# A nanobody against a YCII-related domain from Trametes

The target is a YCII-related domain-containing protein from Trametes, with the sequence: MSASTPTLNLFHVYAVDKPDSQRTKHAAQHLAQNTPHFQSGVIRLGGALLPADTKSTDPDATTKLNGSFIIVQAESIDVVWGLIKKDVFYTSGEVWDLEKIFVTPVFIPLKEAKFY

The binder is a nanobody (VHH), with the starting sequence: QVQLQESGGGLVQPGGSLRLSCAASGLLFGWYNFGWFRQAPGKEREFVAMITSPPGRTDYADSVKGRFTISRDNGKNTVYLQMDSLKPEDTAVYYCAAKLVLPPPSRDPSSYESWGQGTQVTVSS

In silico complex, binder last:
């Protein structure tokens, strides 16, 4: 039975950046670390946060990213924290504010979503 | 990371048209800006066009403005270069390239992290 076959719980992760975040410095490594998780289905959805006064369609939106969110499918919240604590955005100490990472079980009744 | 494969090159007469495609493999297509570059024999690789992540802002080299159109289809993970009014000077190997959205957009080939194999475009009478 593969990891994608068992019924697993869903968790939302919301991580706020430090005010002086070095997100751009670590972005390539962060993406490389998480690509296998998207491929395996461990991370079902993910993206970055924007300031409240920024629209996702603003031409400079990607220069203002100030956090991260992901939806993780895992057996337990401890597995989710294991992922978080290995992420360069965590381990570098230079991106996420480690006191502002929130992990919450979620119920998602929609079968799928399309964005574009 | 993202893997890129160009197609659509070939031989065409001056004034003709070609449409290049760049298929991107990987689930993270939306995290990349894409560019097209070209390299003629004996010359350095030069910028042709780029398109950012949605909503998709474009930039073009002066030599191709008004003749070439870059686009992306996020549903198909594919980037296109529509080339109209082709000239012999457009003869080159055309490369698709990708870079993460976080760094500022760039025309510099060295800022691009992933590259396709290239596809030959030959414009001759």
């Amino acid at each position: 039975m593969s990891a994608s076959t068992p019924t697993l719980n869903l968790f939302h992760v919301y991580a706020v950046d430090k005010p002086d975040s070095q997100r751009t410095k670590h972005a390539a490594q962060h993406l490389a670390q998480n690509t296998p998780h998207f491929q395996s289905g461990v991370i079902r959805l993910g993206g970055a946060l924007l300031p409240a006064d920024t629209k996702s369609t603003d031409p400079d939106a990607t220069t203002k990213l100030n956090g991260s969110f992901i939806i993780v499918q895992a057996e337990s919240i401890d597995v989710v924290w294991g992922l978080i604590k290995k992420d360069v955005f965590y381990t570098s100490g230079e991106v996420w504010d480690l006191e502002k990472i929130f992990v919450t079980p979620v119920f998602i009744p929609l079968k799928e979503a399309k964005f574009y | 990371q993202v893997q890129l494969q160009e197609s659509g090159g070939g031989l065409v007469q001056p004034g003709g048209s070609l449409r290049l495609s760049c298929a991107a493999s990987g689930l993270l297509f939306g995290w990349y800006n894409f560019g097209w570059f070209r390299q003629a024999p004996g010359k350095e690789r030069e910028f042709v066009a780029m398109i950012t992540s949605p909503p998709g802002r474009t930039d073009y080299a002066d030599s191709v403005k008004g003749r070439f159109t870059i686009s992306r289809d996020n549903g198909k993970n594919t980037v296109y270069l529509q080339m109209d009014s082709l000239k012999p000077e457009d003869t080159a190997v055309y490369y698709c390239a990708a870079k993460l959205v976080l760094p500022p957009p760039s025309r510099d080939p060295s800022s691009y992290e992933s590259w396709g194999q290239g596809t030959q475009v030959t414009v001759s009478s």

The site combines a helical stretch of the target, from R23 to Q39, with a second patch around P59, T62 and L65. In the binder's CDR1 loop, L27 rests on target F38 and Q39, L28 lies against target L31, T35 and F38, and W31 and Y32 also meet target L31. In CDR2, P54 touches target Y116, while R57 packs against target P59 and hydrogen-bonds to its backbone. In CDR3, L100 covers target A28 and L31, V101 meets target T62, and L102 reaches target R23, A27 and L65.

All structures and outcomes here come from computation, and none from measurement. Residues are numbered sequentially along each chain, with no antibody numbering scheme. Each variant is made from and compared with the reference, the best design so far, which is initially the starting sequence.

## CDR1 on the helix and CDR3 at target T62

The first variant combines L27->A, L28->D and R57->G, and comes out behind in the prediction. No reliable binding pose emerges, so the explanation must be inferred from what is removed: both CDR1 leucines that meet target F38, and the CDR2 arginine that bonds to target P59. Any of these losses could matter.

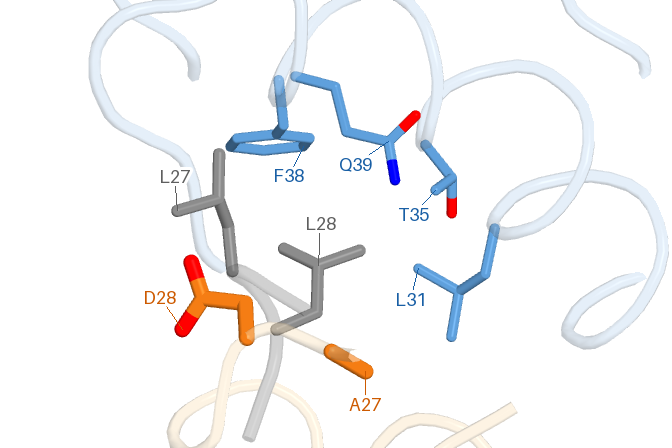
Binder changes L28->D and L27->A beside target L31, T35, F38 and Q39, with old side chains in gray, new ones in orange and target residues in blue. Only one of the repeated predictions is pictured each time, with dashes for its possible hydrogen bonds; the text counts only contacts that most of the models share.

With L28->F, S53->R and V101->H, predicted binding is weaker. Phenylalanine keeps binder position 28 hydrophobic but may be too bulky for the surface at target L31, T35 and F38. The other changes bring larger, polar groups near target T62, which S53 in CDR2 only grazes and V101 lies against. The pose is uncertain, and the three effects cannot be separated.

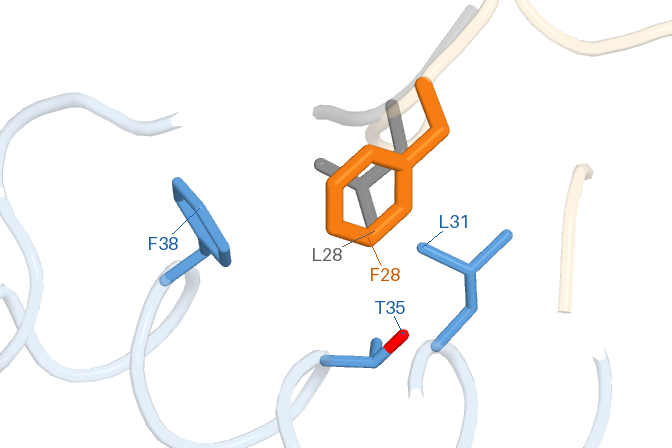
Binder change L28->F with target L31, T35 and F38.

V101->I alone is predicted to be neutral. Isoleucine sits against target T62 as valine does. Both are nonpolar and branched at the beta carbon, and the extra carbon seems to add nothing useful. The reference keeps valine.

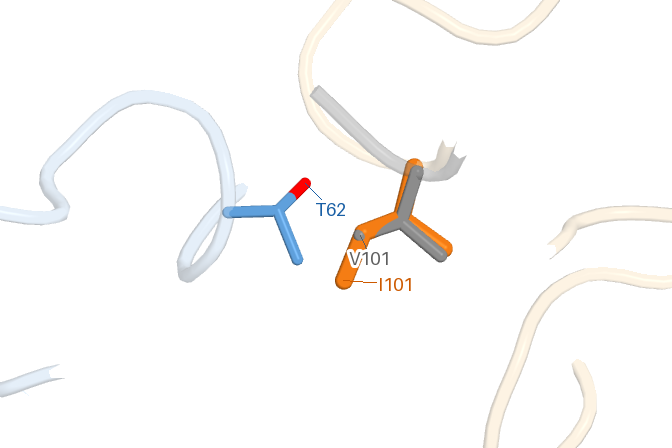
Binder change V101->I beside target T62.

Computed binding goes down with L28->R. The leucine's contacts with target L31, T35 and F38 give way to a complex with no dependable arrangement. This single change suggests that a long, charged side chain is a poor partner for that largely nonpolar patch.

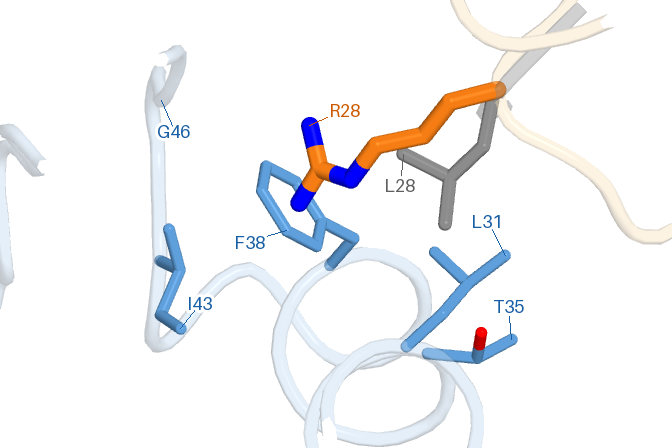
Binder change L28->R, with the variant laid onto the earlier pose, among target L31, T35, F38, I43 and G46.

## The CDR3 leucines

The combination of L28->T, L100->E and L102->F is predicted to be deleterious. Threonine offers less nonpolar surface to target F38, glutamate brings a charge to where L100 covers target A28 and L31, and phenylalanine needs more room near target R23, A27 and L65. Each is a plausible cost, but the binder cannot be placed well enough to judge.

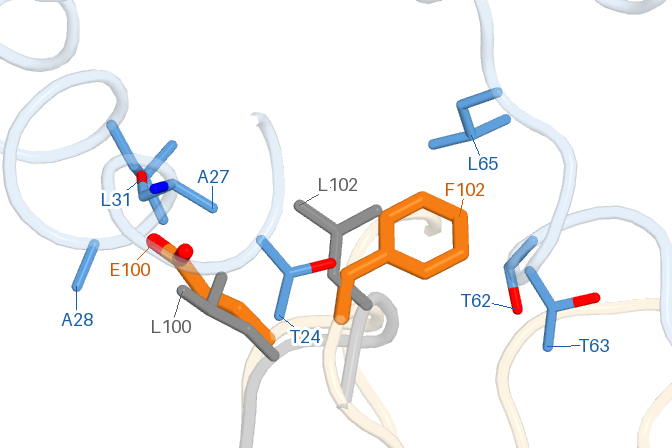
Binder changes L102->F and L100->E, with the variant laid onto the earlier pose, near target T24, A27, A28, L31, T62, T63 and L65.

A variant carrying R57->G, L100->I and L102->S also falls behind in the prediction. Glycine cannot make the arginine's hydrogen bond to target P59, and serine lacks the hydrocarbon that L102 lays against target R23, A27 and L65. Isoleucine is chemically the mildest change, though its own effect is unknown in this poorly defined complex.

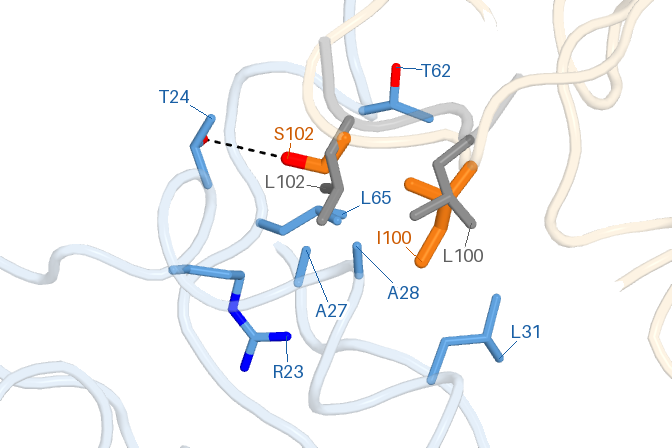
Binder changes L102->S and L100->I with target R23, T24, A27, A28, L31, T62 and L65.

## The CDR2 prolines and other contacts

Predicted binding weakens when P54->S and P55->H are made together. In the reference, P54 lies on target Y116 and P55 brushes target T57, whereas the variant has no convincing pose. Proline restricts the backbone, so replacing both may loosen CDR2 as well as remove a ring from the tyrosine.

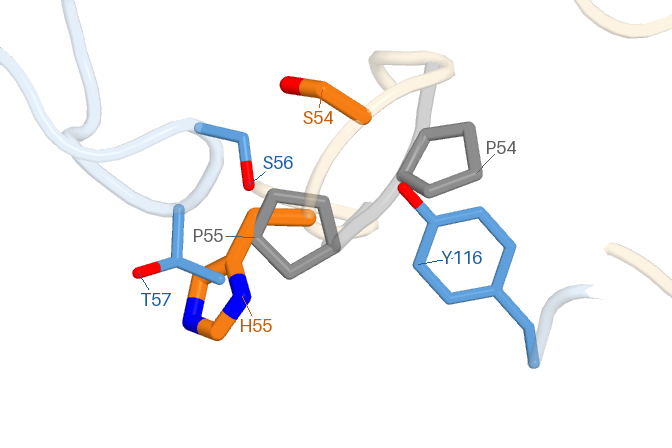
Binder changes P54->S and P55->H near target S56, T57 and Y116.

P55->A leaves computed binding about level and is not carried forward. The faint contact with target T57 disappears, while binder W31 gains one with target A48 and binder P103 with target T24. This proline appears dispensable, at least when its replacement is small.

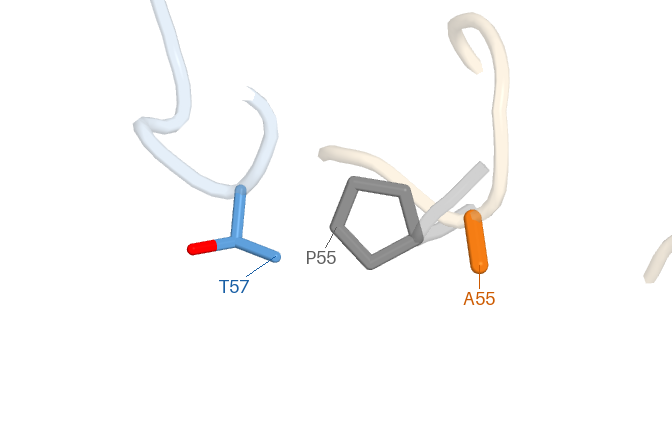
Binder change P55->A beside target T57.

In CDR3, V101->S comes out behind in the prediction. Valine lies against target T62, but with serine the binder no longer takes a well-defined position. Since isoleucine is tolerated, this contact seems to need nonpolar bulk, perhaps against the threonine's methyl group.

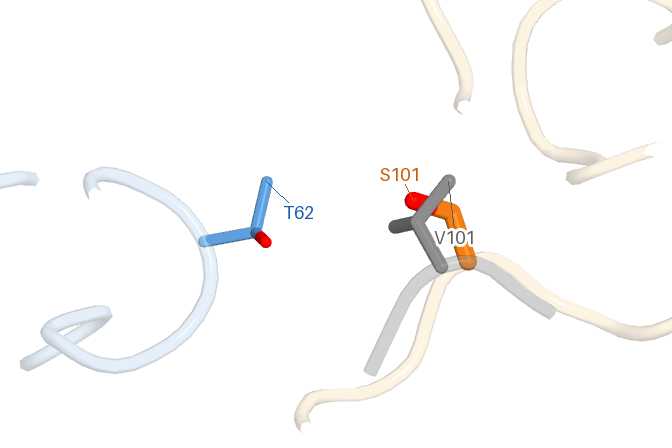
Binder change V101->S beside target T62.

The CDR1 change Y32->L is neutral in the prediction, and the reference keeps tyrosine. Leucine does not maintain the contact with target L31, but neighboring binder W31 picks up target A48 and L65. Either the tyrosine contributes little or these gains offset its loss.

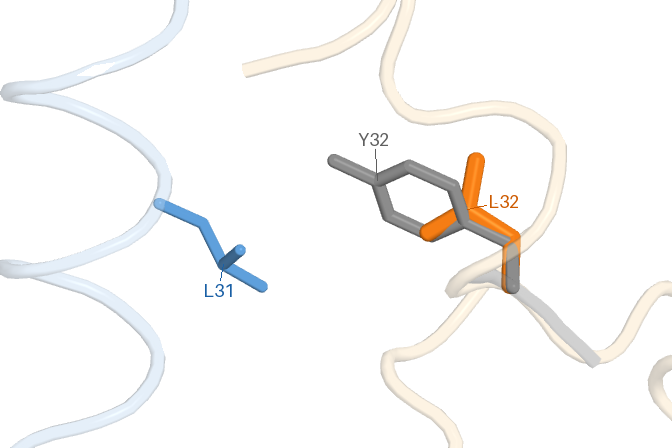
Binder change Y32->L beside target L31.

Together, Y32->V, P54->L and P55->A lower computed binding. The pose becomes unreliable, leaving the old contacts with target L31, Y116 and T57 in doubt. P55->A is neutral alone and binder position 32 tolerates leucine, so suspicion falls on the loss of P54, although no variant isolates it.

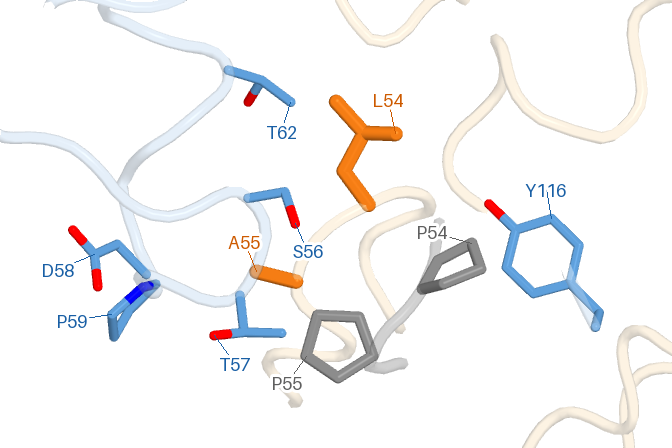
Binder changes P55->A and P54->L with target S56, T57, D58, P59, T62 and Y116.

## CDR1 around target T35

G26->N is predicted to be beneficial, and this variant becomes the reference. Glycine has no lasting contact with the target, while asparagine just reaches target T35, and binder W31 gains contacts with target A48 and L65. So light a touch hardly explains the result. Replacing a flexible glycine may instead help CDR1 settle against the site.

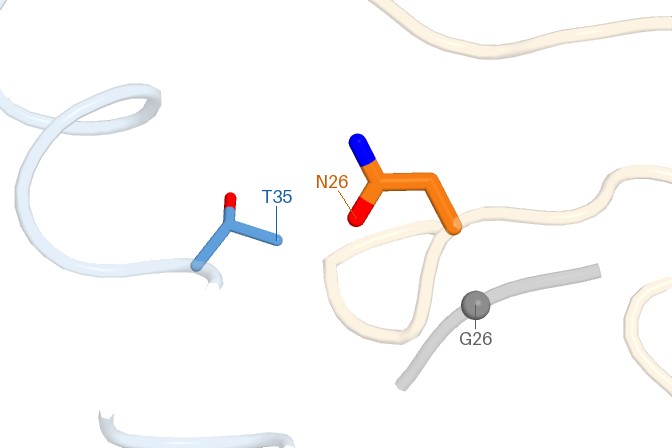
Binder change G26->N beside target T35.

On this new reference, L28->D makes predicted binding far weaker. The leucine's fit against target L31, T35 and F38 is lost, and no credible pose replaces it. Burying a carboxylate there would probably cost hydration with little in return. Charges of both signs have now been unfavorable as single changes at this position.

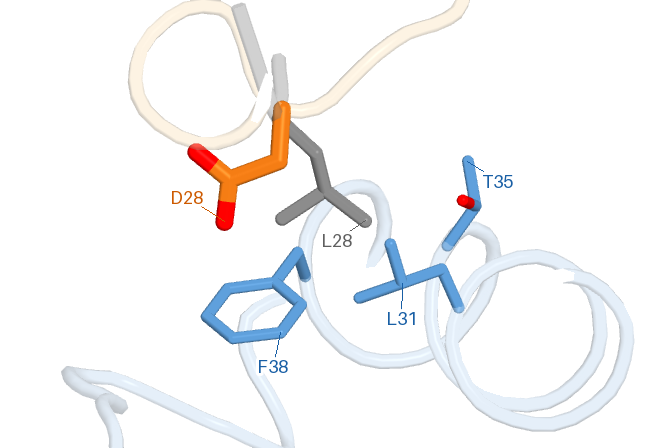
Binder change L28->D, with the variant laid onto the earlier pose, beside target L31, T35 and F38.

## CDR1 and CDR3 along the helical face

The variant with L28->I, L100->M and P103->K comes out ahead in the prediction, and all three changes pass into the reference. I28 keeps target T35 and F38 but leaves target L31. The flexible M100 adds target A27 to the leucine's A28 and L31, and K103 grazes target T24, where proline has no steady contact. Meanwhile binder Y32 settles against target L31, and binder L27 comes off target F38. Broader coverage of the helix by CDR3 may help, but the credit belongs to the set.

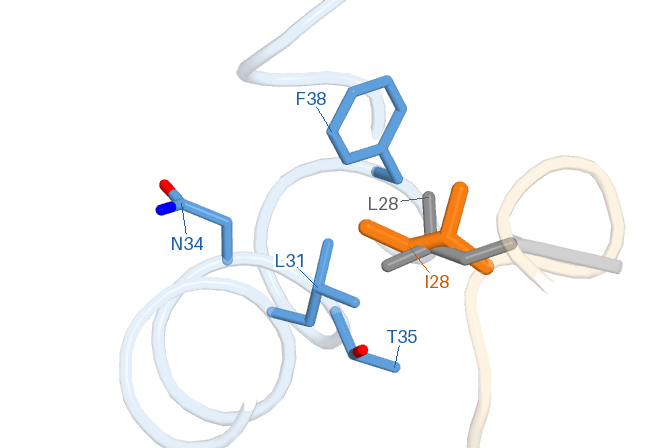
Binder change L28->I with target L31, N34, T35 and F38.

Computed binding goes up sharply with W31->F and L102->I, and both are carried forward. F31 retains target L31 and G47 while giving up target A48 and L65. I102 retains target R23, T24 and A27 and likewise leaves L65. The contacts alone do not explain the gain. A smaller ring and a differently branched chain may let the loops seat with less strain, but neither change is tested separately.

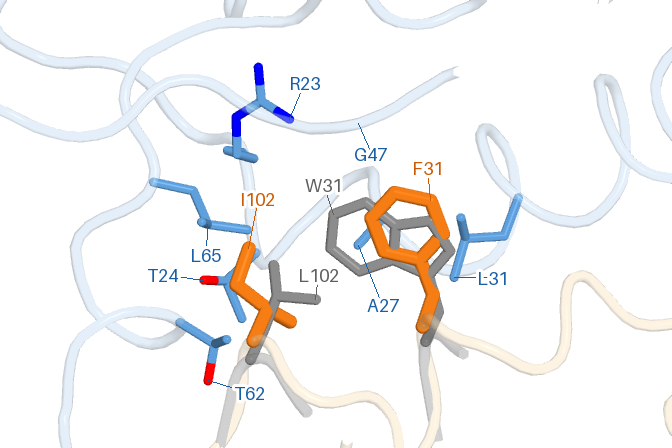
Binder changes L102->I and W31->F among target R23, T24, A27, L31, G47, T62 and L65.

N26->S is predicted to be strongly deleterious, so asparagine stays. Serine loses the light contacts with target T35 and Q39. Binder I28 shifts from target N34 to L31, binder F31 leaves target G47, and binder P55 meets target T57. With both glycine and serine faring worse, asparagine may matter through the way it positions the rest of CDR1.

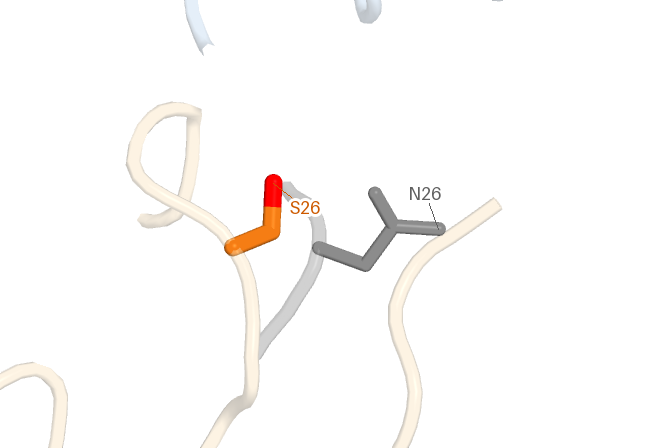
Binder change N26->S, with the old binder laid onto the new pose and no target residue close enough to be drawn.

Pairing L27->K with I28->N puts the variant far behind in the prediction. L27 only skims target T35 and Q39 in the reference, whereas I28 rests on target N34, T35 and F38. The variant has no trustworthy pose. A polar amide at position 28 is the likelier cause, given the earlier results there, though the lysine may contribute.

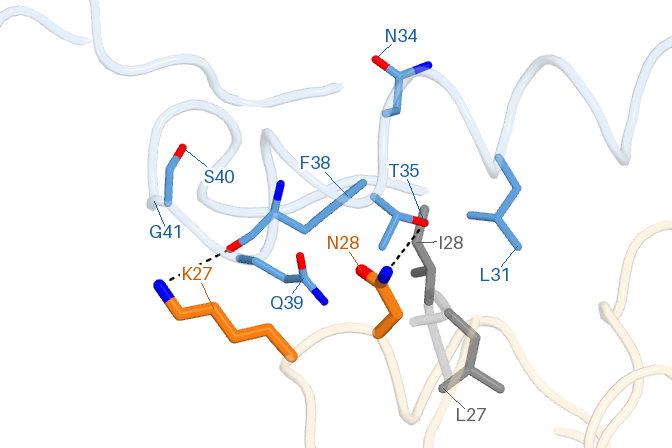
Binder changes I28->N and L27->K near target L31, N34, T35, F38, Q39, S40 and G41.

## The interface as a whole

The best design carries G26->N, L28->I, W31->F, L100->M, L102->I and P103->K. Its predicted binding is far stronger than that of the starting design, and its interface is modelled with moderate confidence.

Its sequence is: QVQLQESGGGLVQPGGSLRLSCAASNLIFGFYNFGWFRQAPGKEREFVAMITSPPGRTDYADSVKGRFTISRDNGKNTVYLQMDSLKPEDTAVYYCAAKMVIKPPSRDPSSYESWGQGTQVTVSS

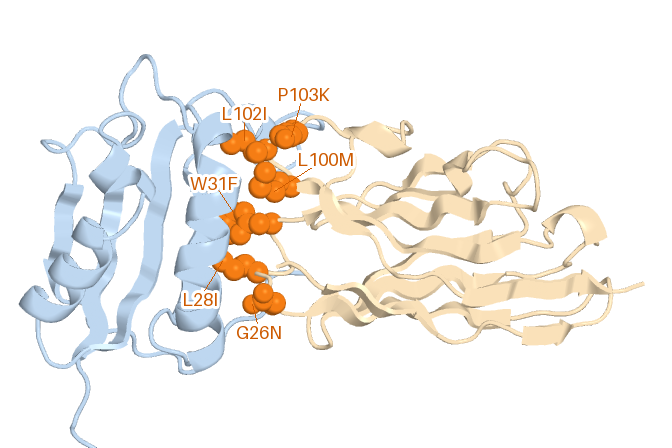
The whole final complex, with the target in pale blue, the binder in pale orange and the side chains that differ from the start as orange spheres.

The predictions favor a binder that covers the target's helical face with nonpolar side chains of moderate size. In CDR1, that means leucine or isoleucine at position 28 against target T35 and F38, an aromatic ring at 31 against target L31 and G47, and asparagine at 26. In CDR3, it means methionine at 100 over target A27, A28 and L31, valine or isoleucine at 101 on target T62, and isoleucine at 102 against target R23, T24 and A27. Support for binder I28, M100 and K103 comes only as a group, and for F31 and I102 only as a pair.

In the best design, binder V101 also makes a backbone hydrogen bond to target T62, and K103 rests on target T24. CDR2 sets both prolines against target Y116, while R57 lies on target P59 and now bonds to the backbone of target T57. Keeping binder P54 and R57 is prudent, although each was replaced only alongside other changes. Positions 32 and 55 appear more forgiving.

The predictions most clearly disfavor a charge at binder position 28 and serine at 26 or 101. With less certainty, they also argue against neutral polar residues at 28 and against charged or polar replacements for the hydrophobic side chains at 100 and 102.